# Designing a minibinder against a PilZ domain-containing protein

The target is a PilZ domain-containing protein from Myxococcia.

Target sequence: MPIRKEKWTLLQVPVTLEASRATHRLASIFVSPGGVFVPGSLVLEAGQPVVVRFAVDGRAIVAHTEVRRALSLDEAAARGVDPSTAGVELRLVRMEGDGSQVLAEHIRKVIMESGGPDG

Starting binder: SELERLTRELIRLMRRNVGGGPDPAAERTLDRMAAAARSPLERRFVATLKSLQHNFYAQYPDAGPGFEAQARQLIRAIEANFALFREEARRRQ

In silico complex, binder last:
């Protein structure tokens, strides 16, 4: 599935993704105020709770999410869709502490830094 | 390995075209990487990179003033995924 209409921000940081019986290490994710998109071929099911851990500007973020939709590499192949669409969209359920404010501030900084030349 | 060589070439190509938007040469290199991938670990690595590139450009269909900064983040994400892949490959030997 392509990224939804939300404006995603690519976040290149070490990420730990905890799904009930497994922990996954990631090198990047896409984030928005309402969600996380994990590119790749993780096998997760809709509705499954997932904890996402990473740091932004040295401050820890712990996001409690649930899988909104997932398409694994094997599922893409079985459906005949482009494997580059594989990924997991996570709906934000809650953030620990002030994580939402921390993340929103970082997203705003990234957007401002990517503004035009008159900045 | 051939996959690692192609990954380094991909990074070089993307760095030279950082402001240019989607690059057919980078896409062809990703396809060659997919053909070179043997193990499940290698196939997952390539799928992650293809998904990352596809989803990035889906939200930036037109290059604009902020595009270059975001494209540099994409290159860093590819580099970090490559490092993680190499670390995991060593652990499994």
């Amino acid at each position: 599935m392509p990224i939804r209409k939300e404006k995603w921000t690519l976040l290149q940081v070490p990420v730990t993704l905890e799904a009930s019986r497994a922990t996954h290490r990631l090198a990047s994710i896409f984030v928005s105020p309402g969600g996380v998109f994990v590119p790749g071929s993780l096998v997760l099911e809709a509705g499954q709770p997932v904890v996402v851990r990473f740091a932004v500007d040295g401050r820890a973020i712990v996001a409690h999410t649930e899988v909104r939709r997932a398409l694994s590499l094997d599922e893409a192949a079985a459906r005949g869709v482009d494997p580059s669409t594989a990924g997991v969209e996570l709906r934000l359920v809650r953030m620990e502490g002030d994580g939402s404010q921390v993340l929103a501030e970082h997203i705003r900084k990234v957007i401002m830094e990517s503004g035009g030349p008159d900045g | 390995s051939e996959l690692e060589r192609l990954t380094r070439e991909l990074i070089r190509l993307m760095r030279r075209n950082v402001g240019g938007g989607p690059d057919p040469a980078a896409e062809r290199t990703l396809d060659r990487m997919a053909a070179a991938a043997r193990s499940p670990l290698e196939r997952r690595f390539v799928a992650t990179l293809k998904s990352l590139q596809h989803n990035f450009y889906a939200q930036y269909p037109d290059a604009g003033p902020g595009f270059e900064a975001q494209a540099r983040q994409l290159i860093r994400a590819i580099e970090a995924n490559f490092a993680l892949f190499r670390e995991e490959a060593r652990r499994r030997q």

Every structure and outcome here is computed rather than measured, so each is a plausible but untested prediction.

## The faces of binder helices 3 and 4

Problem: What does A47Q/L52M/A77E/A80N do to the starting binder?

Solution: It is predicted to destabilize the complex severely. The binder docks differently: its residue 47 leaves target L73 for L10 and F30, while M52 keeps target P39 but loses F30. Binder positions 77 and 80 move from target Q12 to L73, with E77 hydrogen-bonding to target S41. Larger polar groups may not fit where the alanines sit, though no single mutation can be blamed.

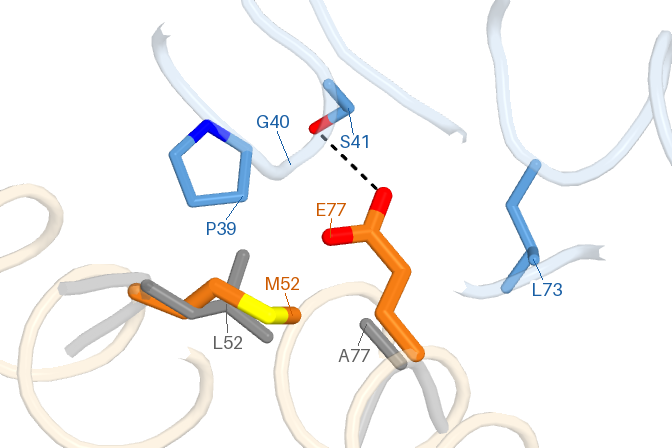
A77E and L52M near target P39, S41 and L73, with the old binder overlaid on the new pose (old side chains gray, new ones orange, target residues blue). In every panel, a dashed line is a polar contact in that particular model; a bond that most other predictions lack is treated as absent in the text.

Problem: Binder L52, on helix 3, rests against target F30 and P39. How does L52W fare?

Solution: The modelled interface deteriorates sharply, and the mutant cannot be placed reliably. Tryptophan is hydrophobic like leucine, but its rigid double ring is probably too bulky here.

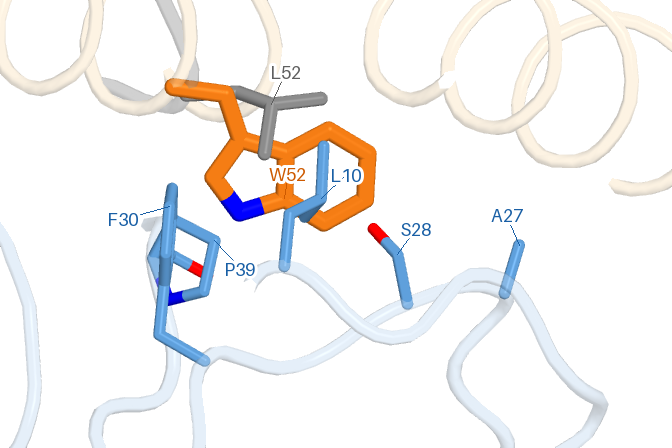
L52W overlaid on the earlier pose, near target L10, F30 and P39.

Problem: What follows from Y60Q/P65D/Q73N/N81Y, in helix 4 and the preceding loop?

Solution: Expected affinity falls steeply, and the binder adopts another orientation. Its residue 81 trades a hydrogen bond with target S28 for packing against I3, P39 and S84. Binder residue 73 moves to the target's L73, while binder positions 60 and 65 lose their faint contacts. The broken hydrogen bond may contribute, but this mutant does not isolate it.

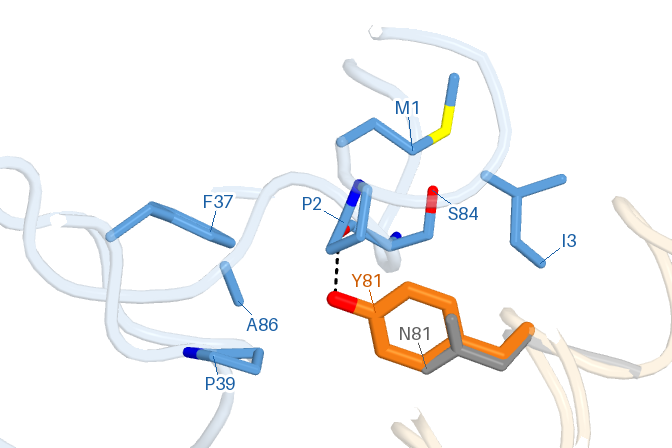
N81Y near target I3, P39 and S84, with the old binder overlaid on the new pose.

Problem: How does the complex respond to N55S/Y60Q/A80K/E87R?

Solution: Strong destabilization is predicted, with no dependable arrangement to inspect. The original contacts offer clues: serine shortens a side chain that lies against target F30 and F37, and arginine would turn a salt bridge with target R25 into repulsion.

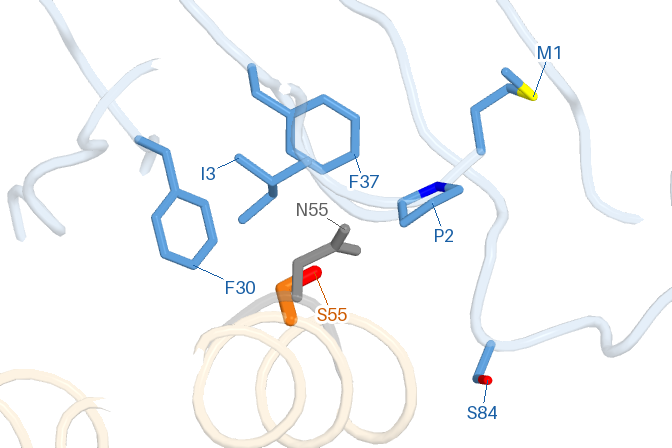
N55S overlaid on the earlier pose, near target F30, F37 and S84.

Problem: Binder N81 hydrogen-bonds to target S28. What happens with N81A alone?

Solution: This mutation is expected to reduce affinity. Alanine cannot make the bond and only grazes target A27, which suggests that the asparagine amide helps hold helix 4 against the target strand.

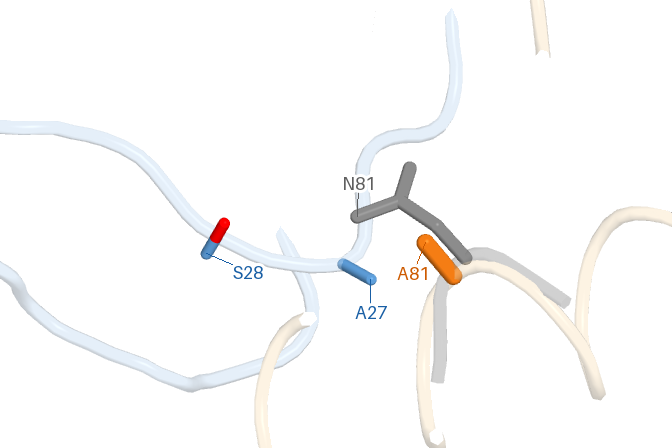
N81A beside target A27 and S28.

## Helix 3 beside target P39 and L73

Problem: What is the effect of R44Q/K50R/L52G/G66M?

Solution: The modelled interface becomes far poorer. Binder R50 reaches target L73 and binder M66 meets target S114, but glycine at 52 leaves target F30 and P39 almost untouched. Binder A47 slips from target L73 to G40, and binder A80 and E87 lose target Q12 and R25, respectively. Removing leucine's packing while introducing a poor helix former is one plausible cause.

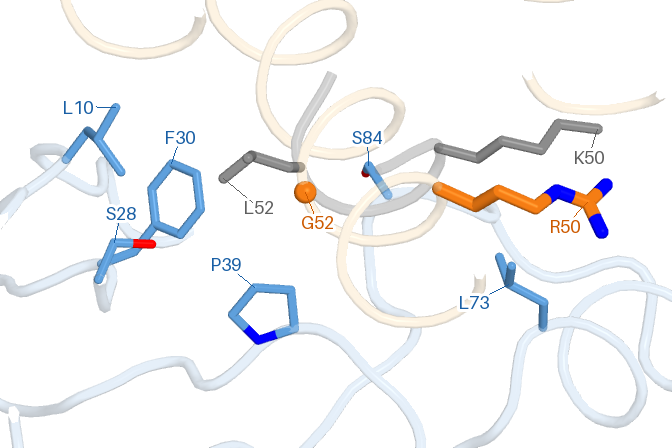
L52G and K50R with target F30, P39, L73 and S84.

Problem: Binder S51 lies against target P39 and hydrogen-bonds to the backbone of G40 and A86. What does S51M do?

Solution: It is predicted to destabilize the complex greatly. Methionine reaches target F30 and F37 but forfeits the hydrogen bonds. Binder H54, N55 and Q59 also lose their packing against target T85, F37 and W8, respectively. A small hydroxyl seems to suit this exposed backbone better than a long nonpolar chain.

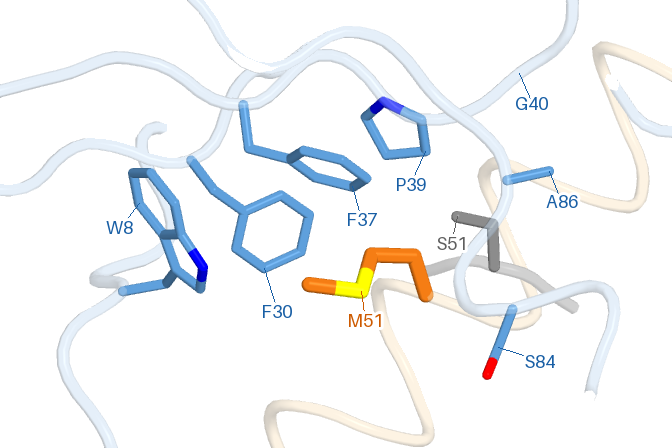
S51M among target F30, F37, P39, G40 and A86.

Problem: Binder R43 has no lasting contact with the target. Does R43I matter?

Solution: Yes, the modelled interface improves, and this mutant replaces the starting binder as the running best. Isoleucine brushes target L73. A nonpolar neighbor may suit that leucine, although so light a touch hardly explains the gain.

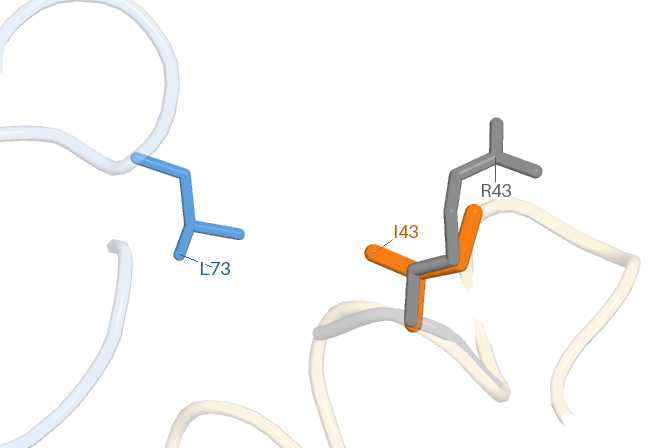
R43I beside target L73.

## Helix 4 along the target strands

Problem: With R43I carried forward, what does R72K do?

Solution: Predicted stability is essentially unchanged, so the mutation is not kept. Both side chains are positive, and neither engages the target steadily. Binder F56 loses contact with target F30 at no apparent cost.

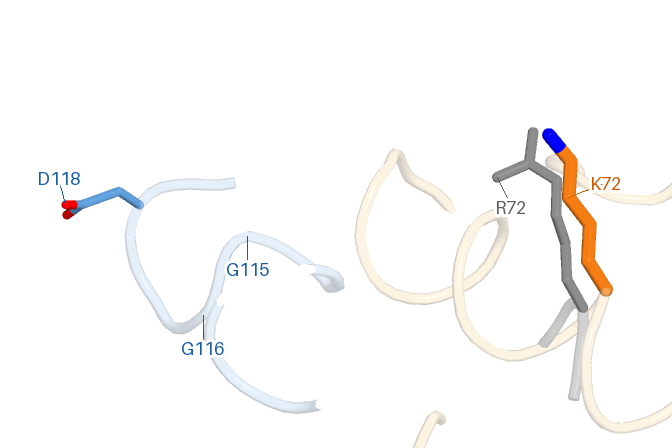
R72K with target G115, G116 and D118.

Problem: Binder A77 sits against target Q12. How does A77V compare?

Solution: It is expected to reduce affinity greatly. Valine touches target L10 and S28 as well as Q12, but the binder shifts. Despite some new contacts elsewhere, binder A47 loses target L73, and binder K50 and H54 lose target S84. The branched side chain probably acts as a wedge where alanine permits a close approach.

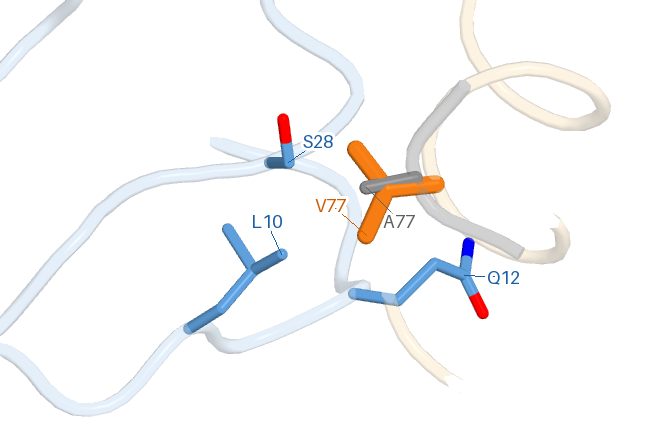
A77V among target L10, Q12 and S28.

Problem: One helical turn earlier, binder Q73 skims target L10 and Q12. What about Q73V?

Solution: This mutation is predicted to stabilize the complex, and it joins R43I in the running best. Valine settles against target L10, plausibly a better partner for leucine than a polar amide is. The gain comes even though binder S51 loses its bond to target G40 and binder F56 parts from target F30.

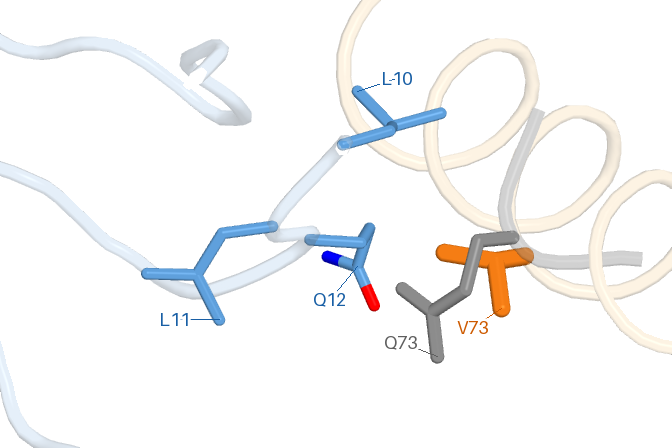
Q73V beside target L10, L11 and Q12.

Problem: Binder L84 now lies on target L26 and A27. What does L84Y change?

Solution: Expected affinity stays about level, and leucine remains. Tyrosine preserves those contacts and adds target R25, so the site appears to accept a ring without rewarding it.

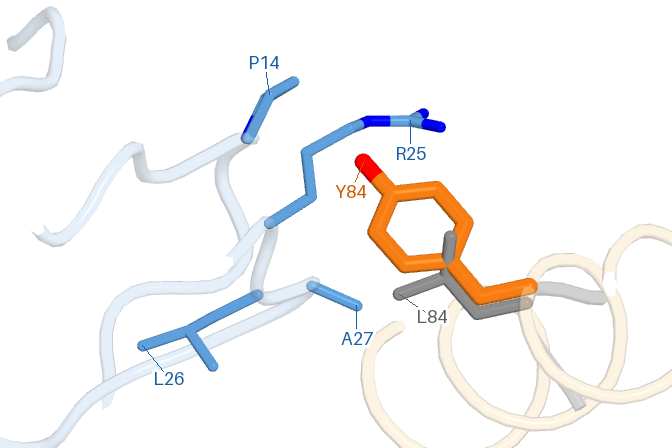
L84Y with target R25, L26 and A27.

## The later turns of helices 3 and 4

Problem: Tyrosine, like serine, carries a hydroxyl. How does S51Y behave in the running best?

Solution: The modelled interface deteriorates badly. The ring contacts target F30, F37 and P39, but serine's backbone hydrogen bonds, here to target S84 and A86, disappear. Binder L52, N55 and Q59 lose packing against target P39, F37 and W8, respectively. As with methionine, a large residue seems to displace its neighbors.

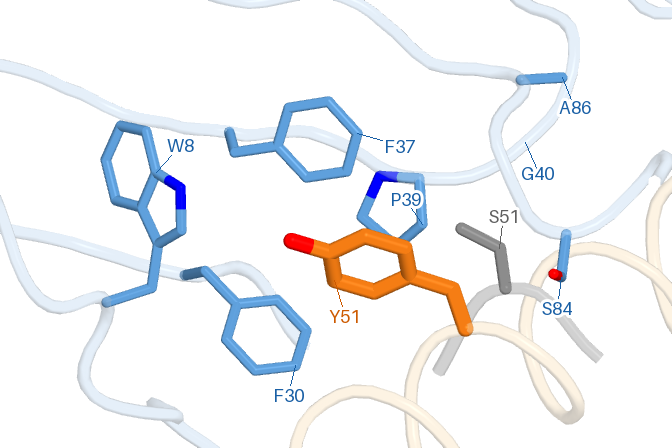
S51Y among target F30, F37, P39, S84 and A86.

Problem: What happens when E87H removes a negative charge from helix 4?

Solution: Little changes in predicted stability, and glutamate stays. In the running best at this stage, E87 has no persistent target contact, and histidine makes none either. The salt bridge to target R25 comes and goes between designs, suggesting a secondary role.

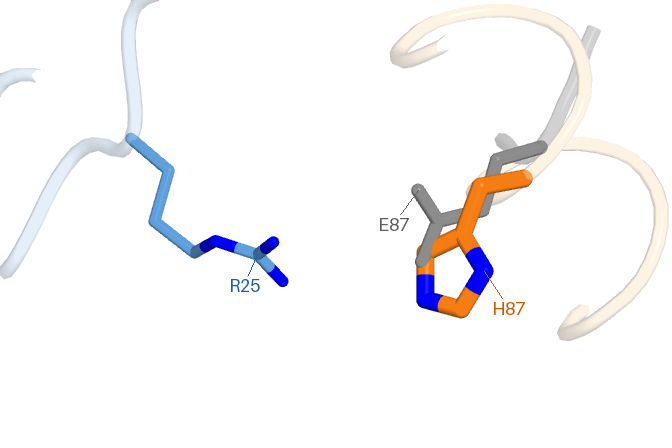
E87H near target R25.

Problem: How does H54A/N55M/A58K/Q59I, all on helix 3, affect the complex?

Solution: It is expected to enhance affinity, and the whole set enters the running best. Binder M55 keeps asparagine's contacts with target F30 and F37 and adds W8 and S84. Binder I59 gives up a hydrogen bond to the backbone of target W8 but lies against both W8 and F30. Binder A54 adds target P83 to its contact with S84, which binder K58 now reaches too, and binder S51 regains its bond to target G40. Covering the aromatic patch with nonpolar side chains is a likely explanation, though the mutations' separate contributions are unknown.

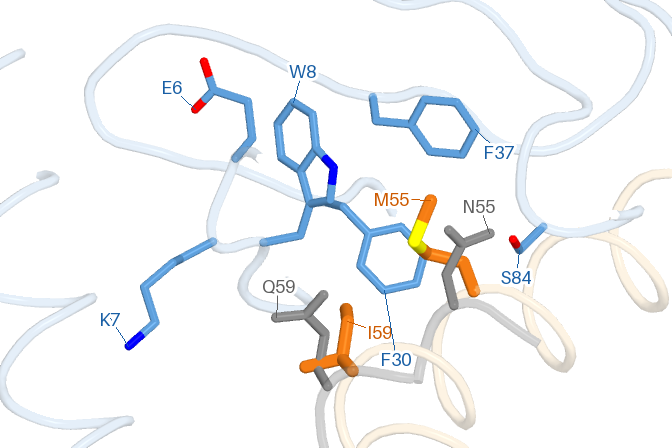
N55M and Q59I with target W8, F30, F37 and S84.

Problem: On that background, what does F56M/Y60F/A80F/E87L do?

Solution: It is predicted to destabilize the complex heavily, so the running best stands. Binder F80 adds target A27 to its contact with Q12, while binder positions 56 and 60, already marginal, touch even less. Leucine at 87 cannot form the salt bridge to target R25, which is present again in the running best. Binder N81 loses its bond to target S28, and binder S51 and A54 lose packing against target A86 and P83, although binder Q70 gains a backbone bond to target L10. Bulk at 80 may disturb neighboring N81, but that mutation is not tested alone.

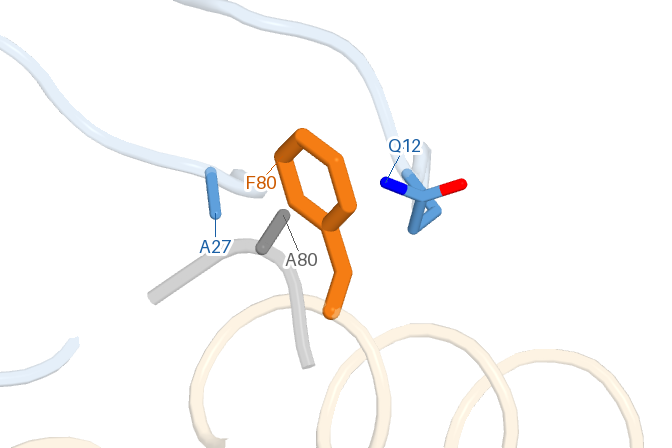
A80F beside target Q12 and A27.

## The whole interface

The overall best design is R43I/H54A/N55M/A58K/Q59I/Q73V. Its interface is modelled with confidence and is predicted to be far better than the starting one.

Final binder: SELERLTRELIRLMRRNVGGGPDPAAERTLDRMAAAARSPLEIRFVATLKSLQAMFYKIYPDAGPGFEAQARVLIRAIEANFALFREEARRRQ

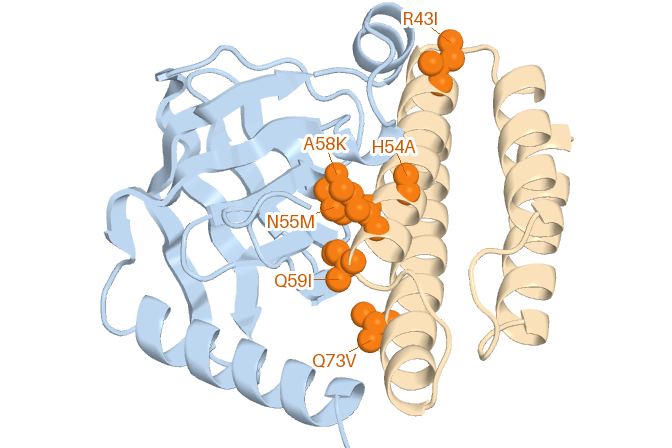
The final complex, with the target pale blue, the binder pale orange and the mutated side chains as orange spheres.

On binder helix 3, the predictions favor nonpolar side chains over target W8, F30, F37 and P39: leucine at 52, with methionine at 55 and isoleucine at 59, the latter pair tested only alongside A54 and K58. They also favor valine at binder position 73 against target L10, and isoleucine at 43 near target L73.

The preferred polar anchors are binder S51, bonded to the target backbone, and binder N81, bonded to target S28. Alanine is favored at 77, and perhaps at 47 and 80, where replacements come only in combinations. Binder positions 72, 84 and 87 tolerate the single mutations tried.

The predictions argue against bulk at binder position 51, tryptophan at 52, valine at 77 and removal of the amide at 81. A larger side chain can touch more of this target and still weaken the modelled complex when other residues lose their hold.